# Fitting a nanobody around a phenylalanine on acylphosphatase

A phenylalanine sits in a loop of acylphosphatase from Pseudomonadota, with exposed backbone beside it and charged side chains nearby. This patch is the target for a 115-residue nanobody. Nothing here is measured: the structures and all changes in binding come from a model.

Target sequence: MSRVTLHLVIHGRVQGVFFRESMRQQAVQLNIHGWTQNRDDGTVEAVIQGSAESVSKLLEWAQHGPPLAKVTRIDQDAASGDWLTFEIRPSSA

Starting nanobody: QLQLVESGGGLVQAGGSMRLSCAASRNPSNVAYGWHRQAPGKQRELVAKIRDDSIYYADSVKGRFTISRDNTKNTVYLQMNSLKVEDTAVYYCAADSVGHSRDYWGQGTQVTVSS

A model of the two together, with the target as the first chain:
């Protein structure tokens, strides 16, 4: 099984625009697993795992994000792990 | 904590109208409010969202639904006109804010459109 796992940090006006929920919906459609969360520095962080084709499609979507978002940069790195769902992580208390 | 409570759902005939309300317990800055819906057997989908002066509608509801916000009442509305059977779903109010704030979701309100 050839799966790709990437860690993403998404910059721009990306918080407070339903980026995380929109990414979850894209991930479900593409059978991508992992997670997403808001970071203190204003970025959206994610881990996405799936086929090379699905991961590429999610990355293409993420360049623009949902309506009302403005993505300026995506930092990506290879990552590892095994994920069975795609979840939005809650912020820490 | 931000709490969201939906109201206004119910049974309506196709072609009819209905207005959903979403009362928010606070009015945080830099927040988007949205209405999502989930029909039986389908995944939840975005219907409309509003942040500041910017508004978005899904293609399936453009021209029929209007989202609006009354900051003095901390309430977000979804006016639904020309309703179709395929609009039948549980409708959820949601909020997404800047920072480490979690997503906020209401309990949902059922909208049933009969032919």
């Amino acid at each position: 099984m050839s799966r790709v796992t990437l860690h993403l940090v998404i910059h721009g006006r990306v918080q407070g625009v339903f980026f995380r929920e929109s990414m979850r919906q894209q991930a479900v459609q593409l059978n991508i697993h992992g997670w997403t969360q808001n970071r203190d520095d204003g970025t959206v962080e994610a881990v996405i795992q799936g086929s090379a084709e699905s991961v590429s499609k999610l990355l293409e979507w993420a360049q623009h994000g949902p309506p009302l978002a403005k993505v300026t940069r995506i930092d990506q790195d290879a990552a590892s792990g095994d994920w069975l769902t795609f979840e939005i992580r809650p912020s820490s208390a | 904590q931000l709490q969201l409570v939906e109201s206004g759902g119910g049974l309506v005939q196709a072609g009819g109208s209905m207005r959903l309300s979403c009362a928010a317990s606070r009015n945080p800055s830099n927040v988007a409010y949205g209405w999502h819906r989930q029909a039986p057997g389908k995944q939840r989908e975005l219907v409309a969202k509003i942040r500041d002066d910017s508004i978005y509608y899904a293609d399936s509801v453009k021209g029929r639904f209007t989202i609006s916000r009354d900051n003095t009442k901390n309430t977000v509305y979804l006016q639904m006109n020309s309703l179709k059977v395929e609009d039948t779903a549980v409708y959820y109010c949601a909020a997404d804010s800047v920072g480490h704030s979690r997503d906020y979701w209401g309990q949902g309100t059922q909208v049933t459109v009969s032919s």

Numbering runs sequentially along each chain, without an antibody scheme. The phenylalanine is target F18, and nanobody A32, H36, K49, A94 and D96 gather around it. Each variant is compared with the parent sequence, meaning the best design so far, and its mutations are kept only if it improves on that parent.

## CDR3 at the phenylalanine loop

What does D96I do? In CDR3, D96 hydrogen-bonds to the backbone of target G16, V17 and F18, rests against G16 and F18, and forms a salt bridge with target R20.

Result: Computed binding goes down, and the model cannot place the nanobody reliably. Isoleucine's side chain accepts no hydrogen bonds, probably leaving the loop's backbone unsatisfied.

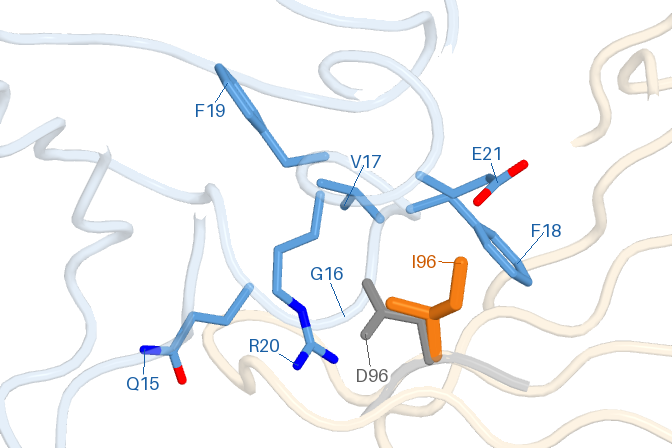
D96I overlaid on the parent's pose, with the old side chain gray, the new one orange and target Q15 through E21 blue. Only one of the repeated predictions is pictured each time, with dashes for its possible hydrogen bonds; some don't hold up in repeat predictions, and the text doesn't count them.

Can D96Y, which offers a hydroxyl, serve the same backbone groups?

Result: The variant is predicted to bind worse, with no dependable pose. The ring likely holds its hydroxyl too far out.

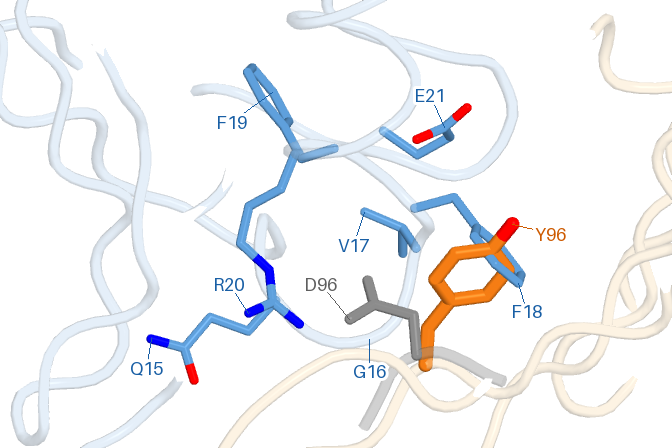
D96Y overlaid on the parent's pose, beside target G16, F18 and R20.

What about D96F, which trades aspartate's polar contacts for a plain ring beside target F18?

Result: This is expected to be a weaker binder, and its placement is uncertain. Any ring stacking apparently fails to repay the lost hydrogen bonds.

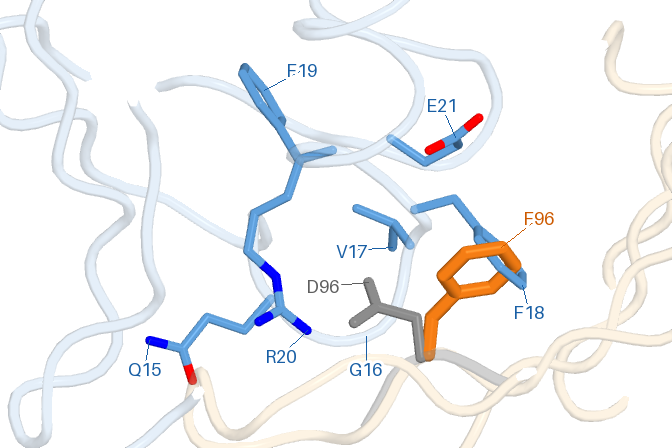
D96F overlaid on the parent's pose, with target F18, F19 and R20.

## The CDR3 tip and the CDR2 edge

How does S101K fare? This CDR3 serine only grazes target R20, N38 and S91.

Result: Computed binding is about level, so serine stays. K101 forms a salt bridge with target D40, lies against P90 and S91, and bonds through its backbone to R20. However, nanobody S97 and G99 lose hydrogen bonds to target N38, while nanobody H100 swaps its bond to target D40 for one to N38. Gains and losses may cancel.

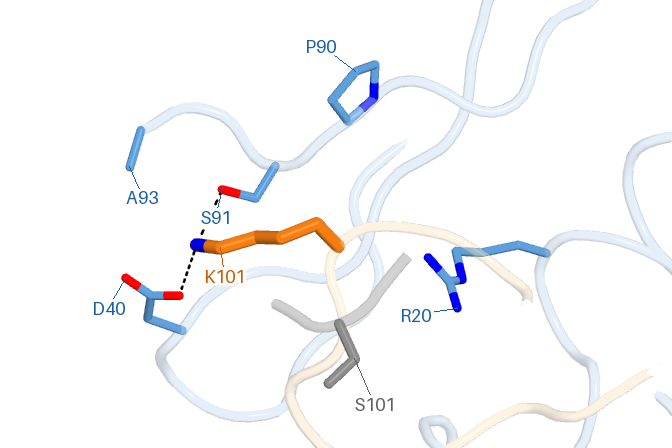
S101K with target R20, D40, P90 and S91.

What happens with S54E/H100E? In CDR2, S54 touches target L68. In CDR3, H100 lies against target R39, D40 and S91, hydrogen-bonding to D40 and S91.

Result: The pair is predicted to stabilize the complex and enters the parent sequence. E54 keeps the L68 contact and adds a salt bridge to target R13. E100 gives up the histidine's contacts, and its backbone bonds to target R20 and N38. Elsewhere, framework Q43 gains a hydrogen bond to target Q29, while nanobody S97 and G99 lose theirs to target N38. Charge pairing plausibly helps, but neither mutation is tested alone.

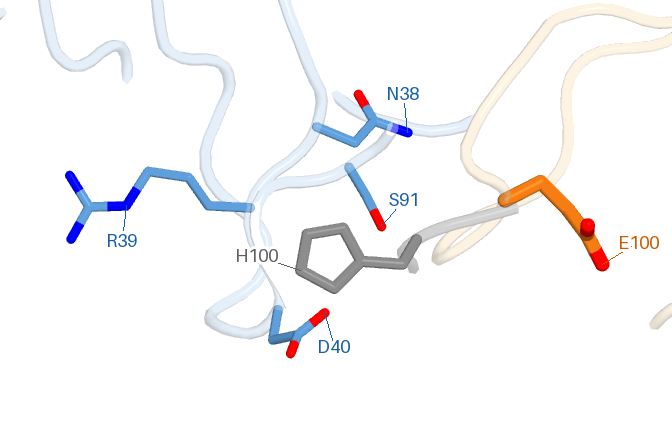
H100E with target N38, R39, D40 and S91.

Does S97I matter, at a CDR3 serine that now only brushes target G16 and N38?

Result: Computed binding goes up, and I97 is kept. It hardly meets target N38, while nanobody K49 trades contact with target F18 for P67. These contacts do not explain the gain.

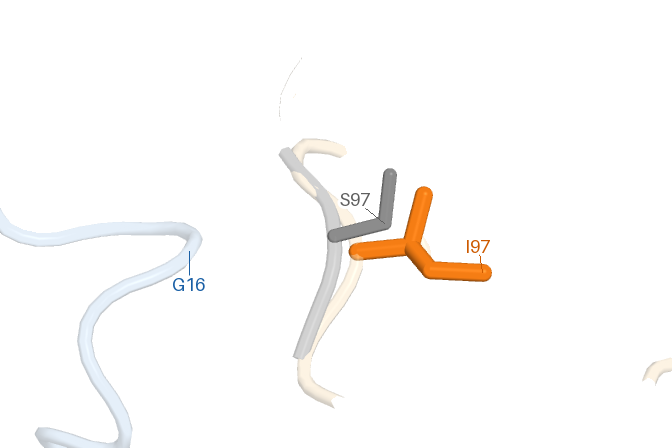
S97I near target G16.

What does I55P do in CDR2, where isoleucine makes only glancing contact with target L68?

Result: Predicted binding is essentially unchanged, and I55 stays. Proline makes no lasting contact, suggesting that this position contributes little.

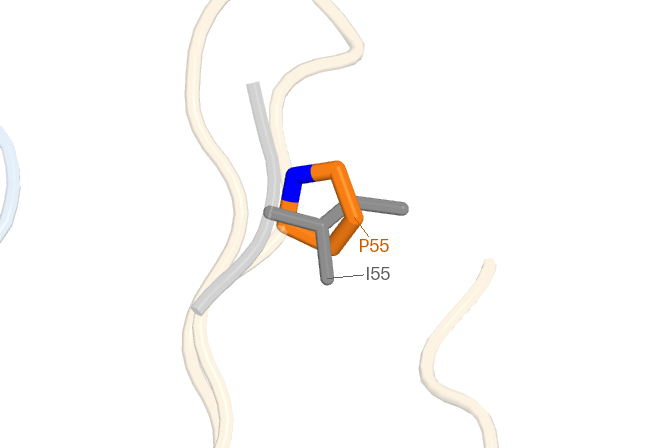
I55P, with no target residue close enough to draw.

## The target loop from R13 to F18

What follows from E54D/D96G? It shortens the side chain paired with target R13 and removes the one holding the target's loop backbone and R20.

Result: The variant is far less likely to bind, by the model, and has no reliable pose. Losing aspartate's hydrogen bonds is a plausible cause, though the mutations' effects cannot be separated.

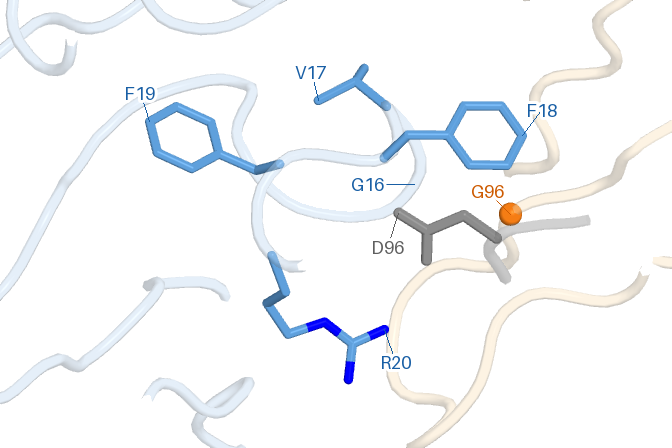
D96G with target G16 through R20.

How does D96E compare, presenting the same charge to that backbone and target R20 on a longer side chain?

Result: Computed binding drops sharply, leaving the pose unresolved. Charge alone seems insufficient, and the extra carbon probably pushes the carboxylate out of position.

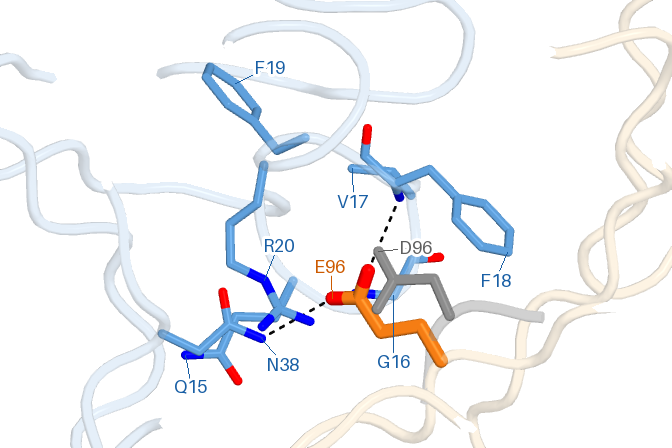
D96E with target Q15 through R20 and N38.

What about R51H in CDR2? R51 rests on target G16 and the similarly charged R13, and hydrogen-bonds to the backbone of target Q15 and G16.

Result: A much weaker binder is expected. H51 hydrogen-bonds to target R13 and the G16 backbone but loses the Q15 bond and arginine's packing. Arginine's reach seems to outweigh any charge repulsion.

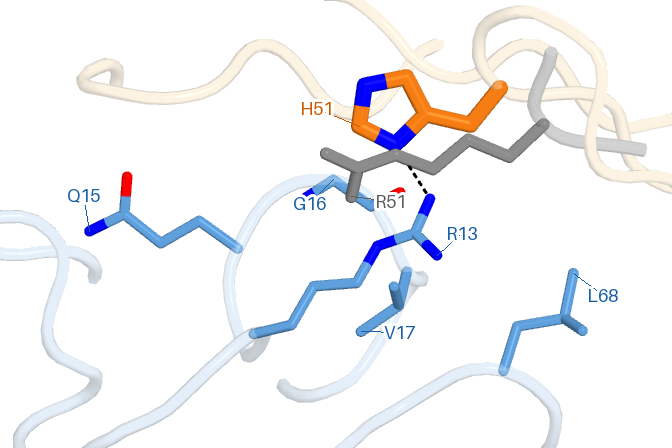
R51H with target R13, Q15, G16 and V17.

Can D96S, with a small neutral side chain, stand in at the target's loop backbone and R20?

Result: Predicted binding holds about steady, and the parent keeps D96. Serine nestles against target G16, V17 and F18 and bonds to the backbone of V17 and F18. The salt bridge disappears, as do nanobody R51's bonds to the target backbone. This suggests that a compact hydrogen-bonding group matters more here than charge.

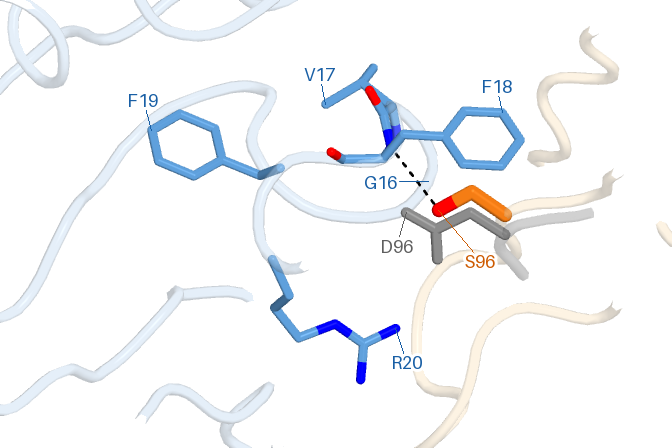
D96S with target G16, V17, F18 and R20.

What does D96E/G99T do? It lengthens the aspartate at the target loop and replaces a CDR3 glycine whose backbone bonds to target Q15.

Result: The pair is predicted to destabilize the complex severely, and no trustworthy pose emerges. D96E does that alone, so threonine's effect is unknown.

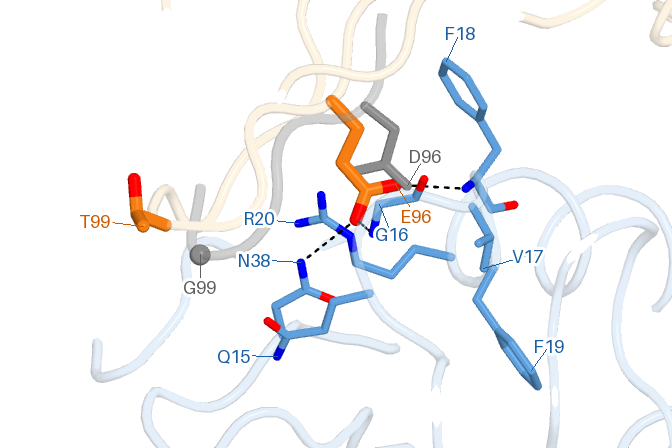
D96E/G99T with target Q15 through R20 and N38.

## Both flanks of the loop and the target's C-terminal stretch

How does E54D/S101T fare? E54 pairs with target R13 and touches L68, while S101 now lies against target P90 and S91 and bonds through its backbone to R20.

Result: The variant is predicted to bind worse. Both new residues keep those contacts, leaving the cause, and the mutation responsible, unclear.

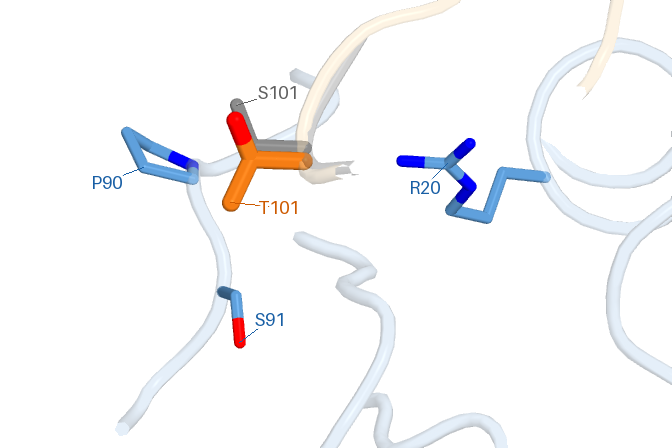
S101T with target R20, P90 and S91.

What if D96K reverses the charge facing the target's loop backbone and R20?

Result: Computed binding falls steeply, without a settled pose. Lysine is probably too long, and its positive charge suits neither backbone NH groups nor arginine.

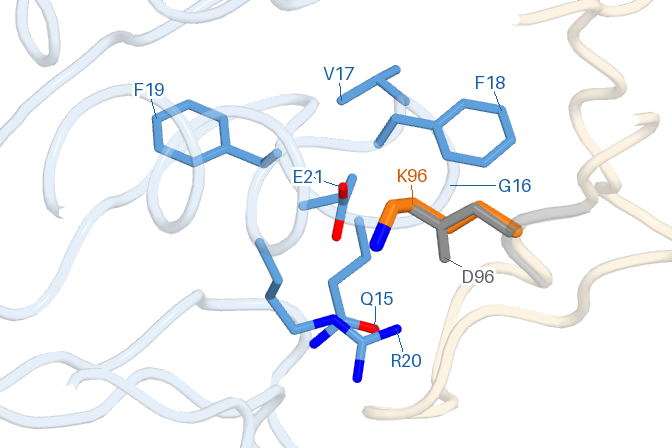
D96K overlaid on the parent's pose, with target G16, F18 and R20.

What does G99D do, adding a side chain where glycine's backbone bonds to target Q15?

Result: By the model, this variant is less likely to bind. The bond survives, so the cost may lie in loop shape or in placing an acid near target D40.

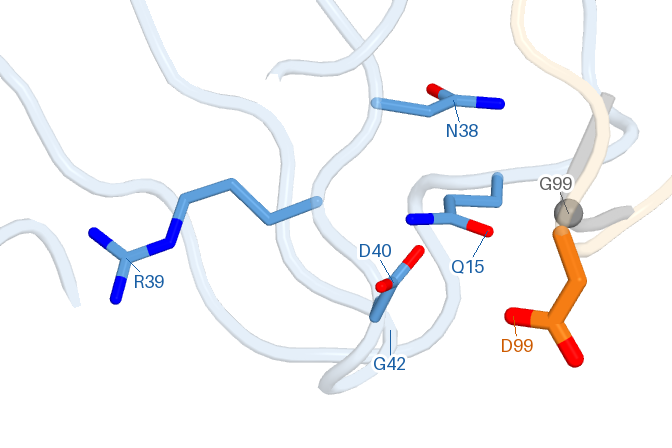
G99D with target Q15, N38, R39 and D40.

And R102F, at a CDR3 arginine that only skims target R20?

Result: This is expected to be a stronger binder and becomes the parent sequence. F102 settles against target I88, R89 and P90, and nanobody E100 and S101 gain hydrogen bonds to target S91. The ring likely supplies nonpolar packing, and removing a positive charge near target arginines may also help.

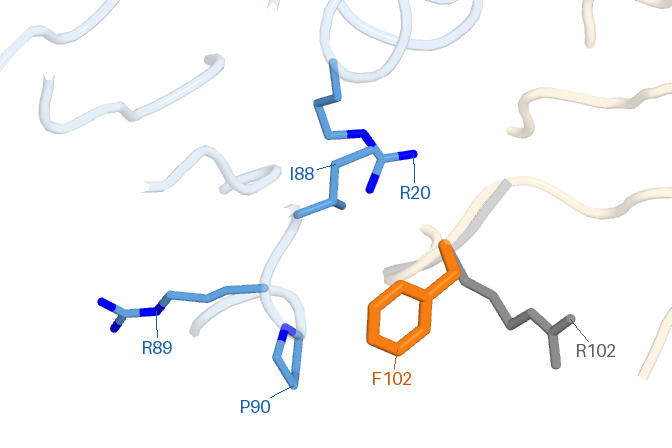
R102F with target R20, I88, R89 and P90.

What happens when G99R puts a long, positive side chain on the glycine bonded to target Q15?

Result: Predicted binding is far worse, and the model finds no convincing placement. Since both charges do poorly here, glycine's small size or flexibility probably matters.

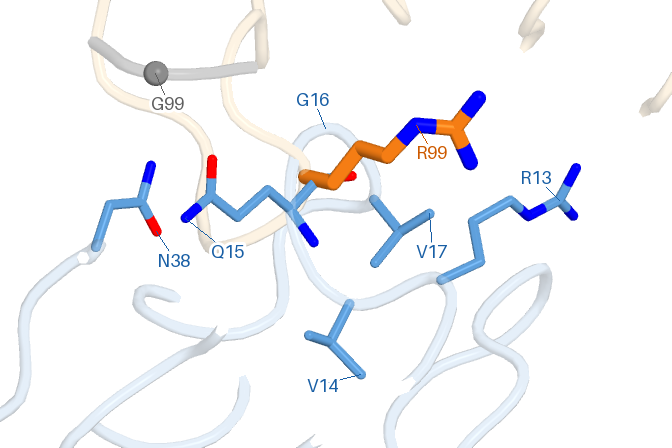
G99R overlaid on the parent's pose, with target R13, Q15 and N38.

Does S101I suit this surface? S101 touches target P90 and hydrogen-bonds with R20 and the S91 backbone.

Result: The mutation is predicted to destabilize the complex greatly, leaving no clear pose. A branched, nonpolar side chain may crowd the site and cannot replace serine's hydroxyl.

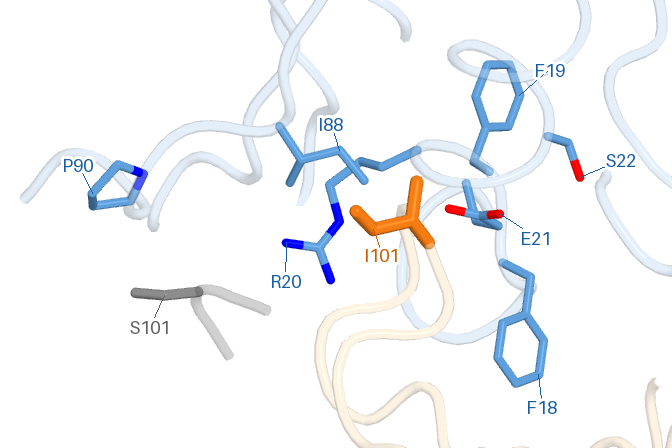
S101I overlaid on the parent's pose, with target R20, I88 and P90.

How does S101L, branching farther from the backbone, handle serine's contacts with target R20, P90 and S91?

Result: Computed binding goes far down. L101 has no persistent target contact, and framework H36, Q43 and R44 lose contacts with target F18, Q29 and Q25, respectively, suggesting a shifted pose. Lysine is tolerated in an earlier parent, so nonpolar branching may matter more than length.

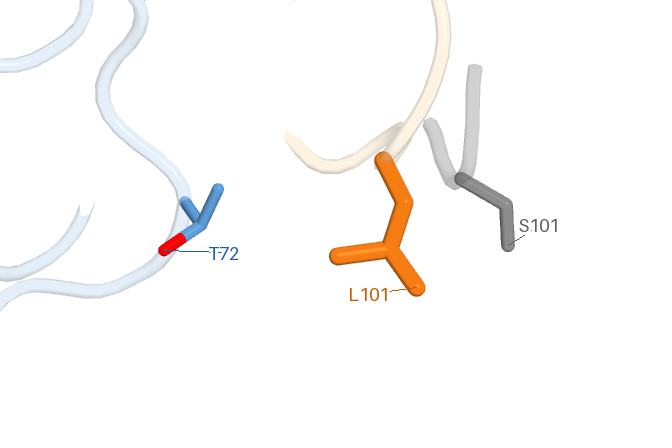
S101L near target T72, with the parent overlaid on the variant's pose.

## What this surface wants

The best design carries S54E/S97I/H100E/R102F. It has a confidently modelled interface and is predicted to bind far better than the start.

Final nanobody: QLQLVESGGGLVQAGGSMRLSCAASRNPSNVAYGWHRQAPGKQRELVAKIRDDEIYYADSVKGRFTISRDNTKNTVYLQMNSLKVEDTAVYYCAADIVGESFDYWGQGTQVTVSS

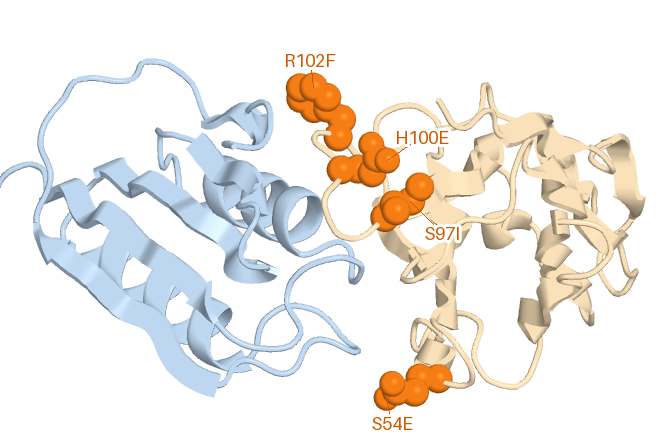
The final complex, with the target pale blue, the nanobody pale orange and the S54E/S97I/H100E/R102F side chains as orange spheres.

The predictions favor a short hydrogen-bonding side chain at nanobody position 96, facing the backbone around target F18. Aspartate fits and serine does about as well, whereas longer or nonpolar residues lower computed binding. Nanobody A32, H36, A94 and D103 pack around that phenylalanine, and K49 and R51 reach the loop's backbone, with arginine strongly preferred over histidine at 51.

Around this core, the favored nanobody has an aromatic ring at 102 against target I88 through P90, and isoleucine at 97 for reasons the contacts leave open. Glutamates at 54 and 100 are supported as a pair, with E54 meeting target R13. The predictions also favor keeping glycine at 99 and a small polar serine at 101, avoiding charged side chains at the former and branched, nonpolar ones at the latter.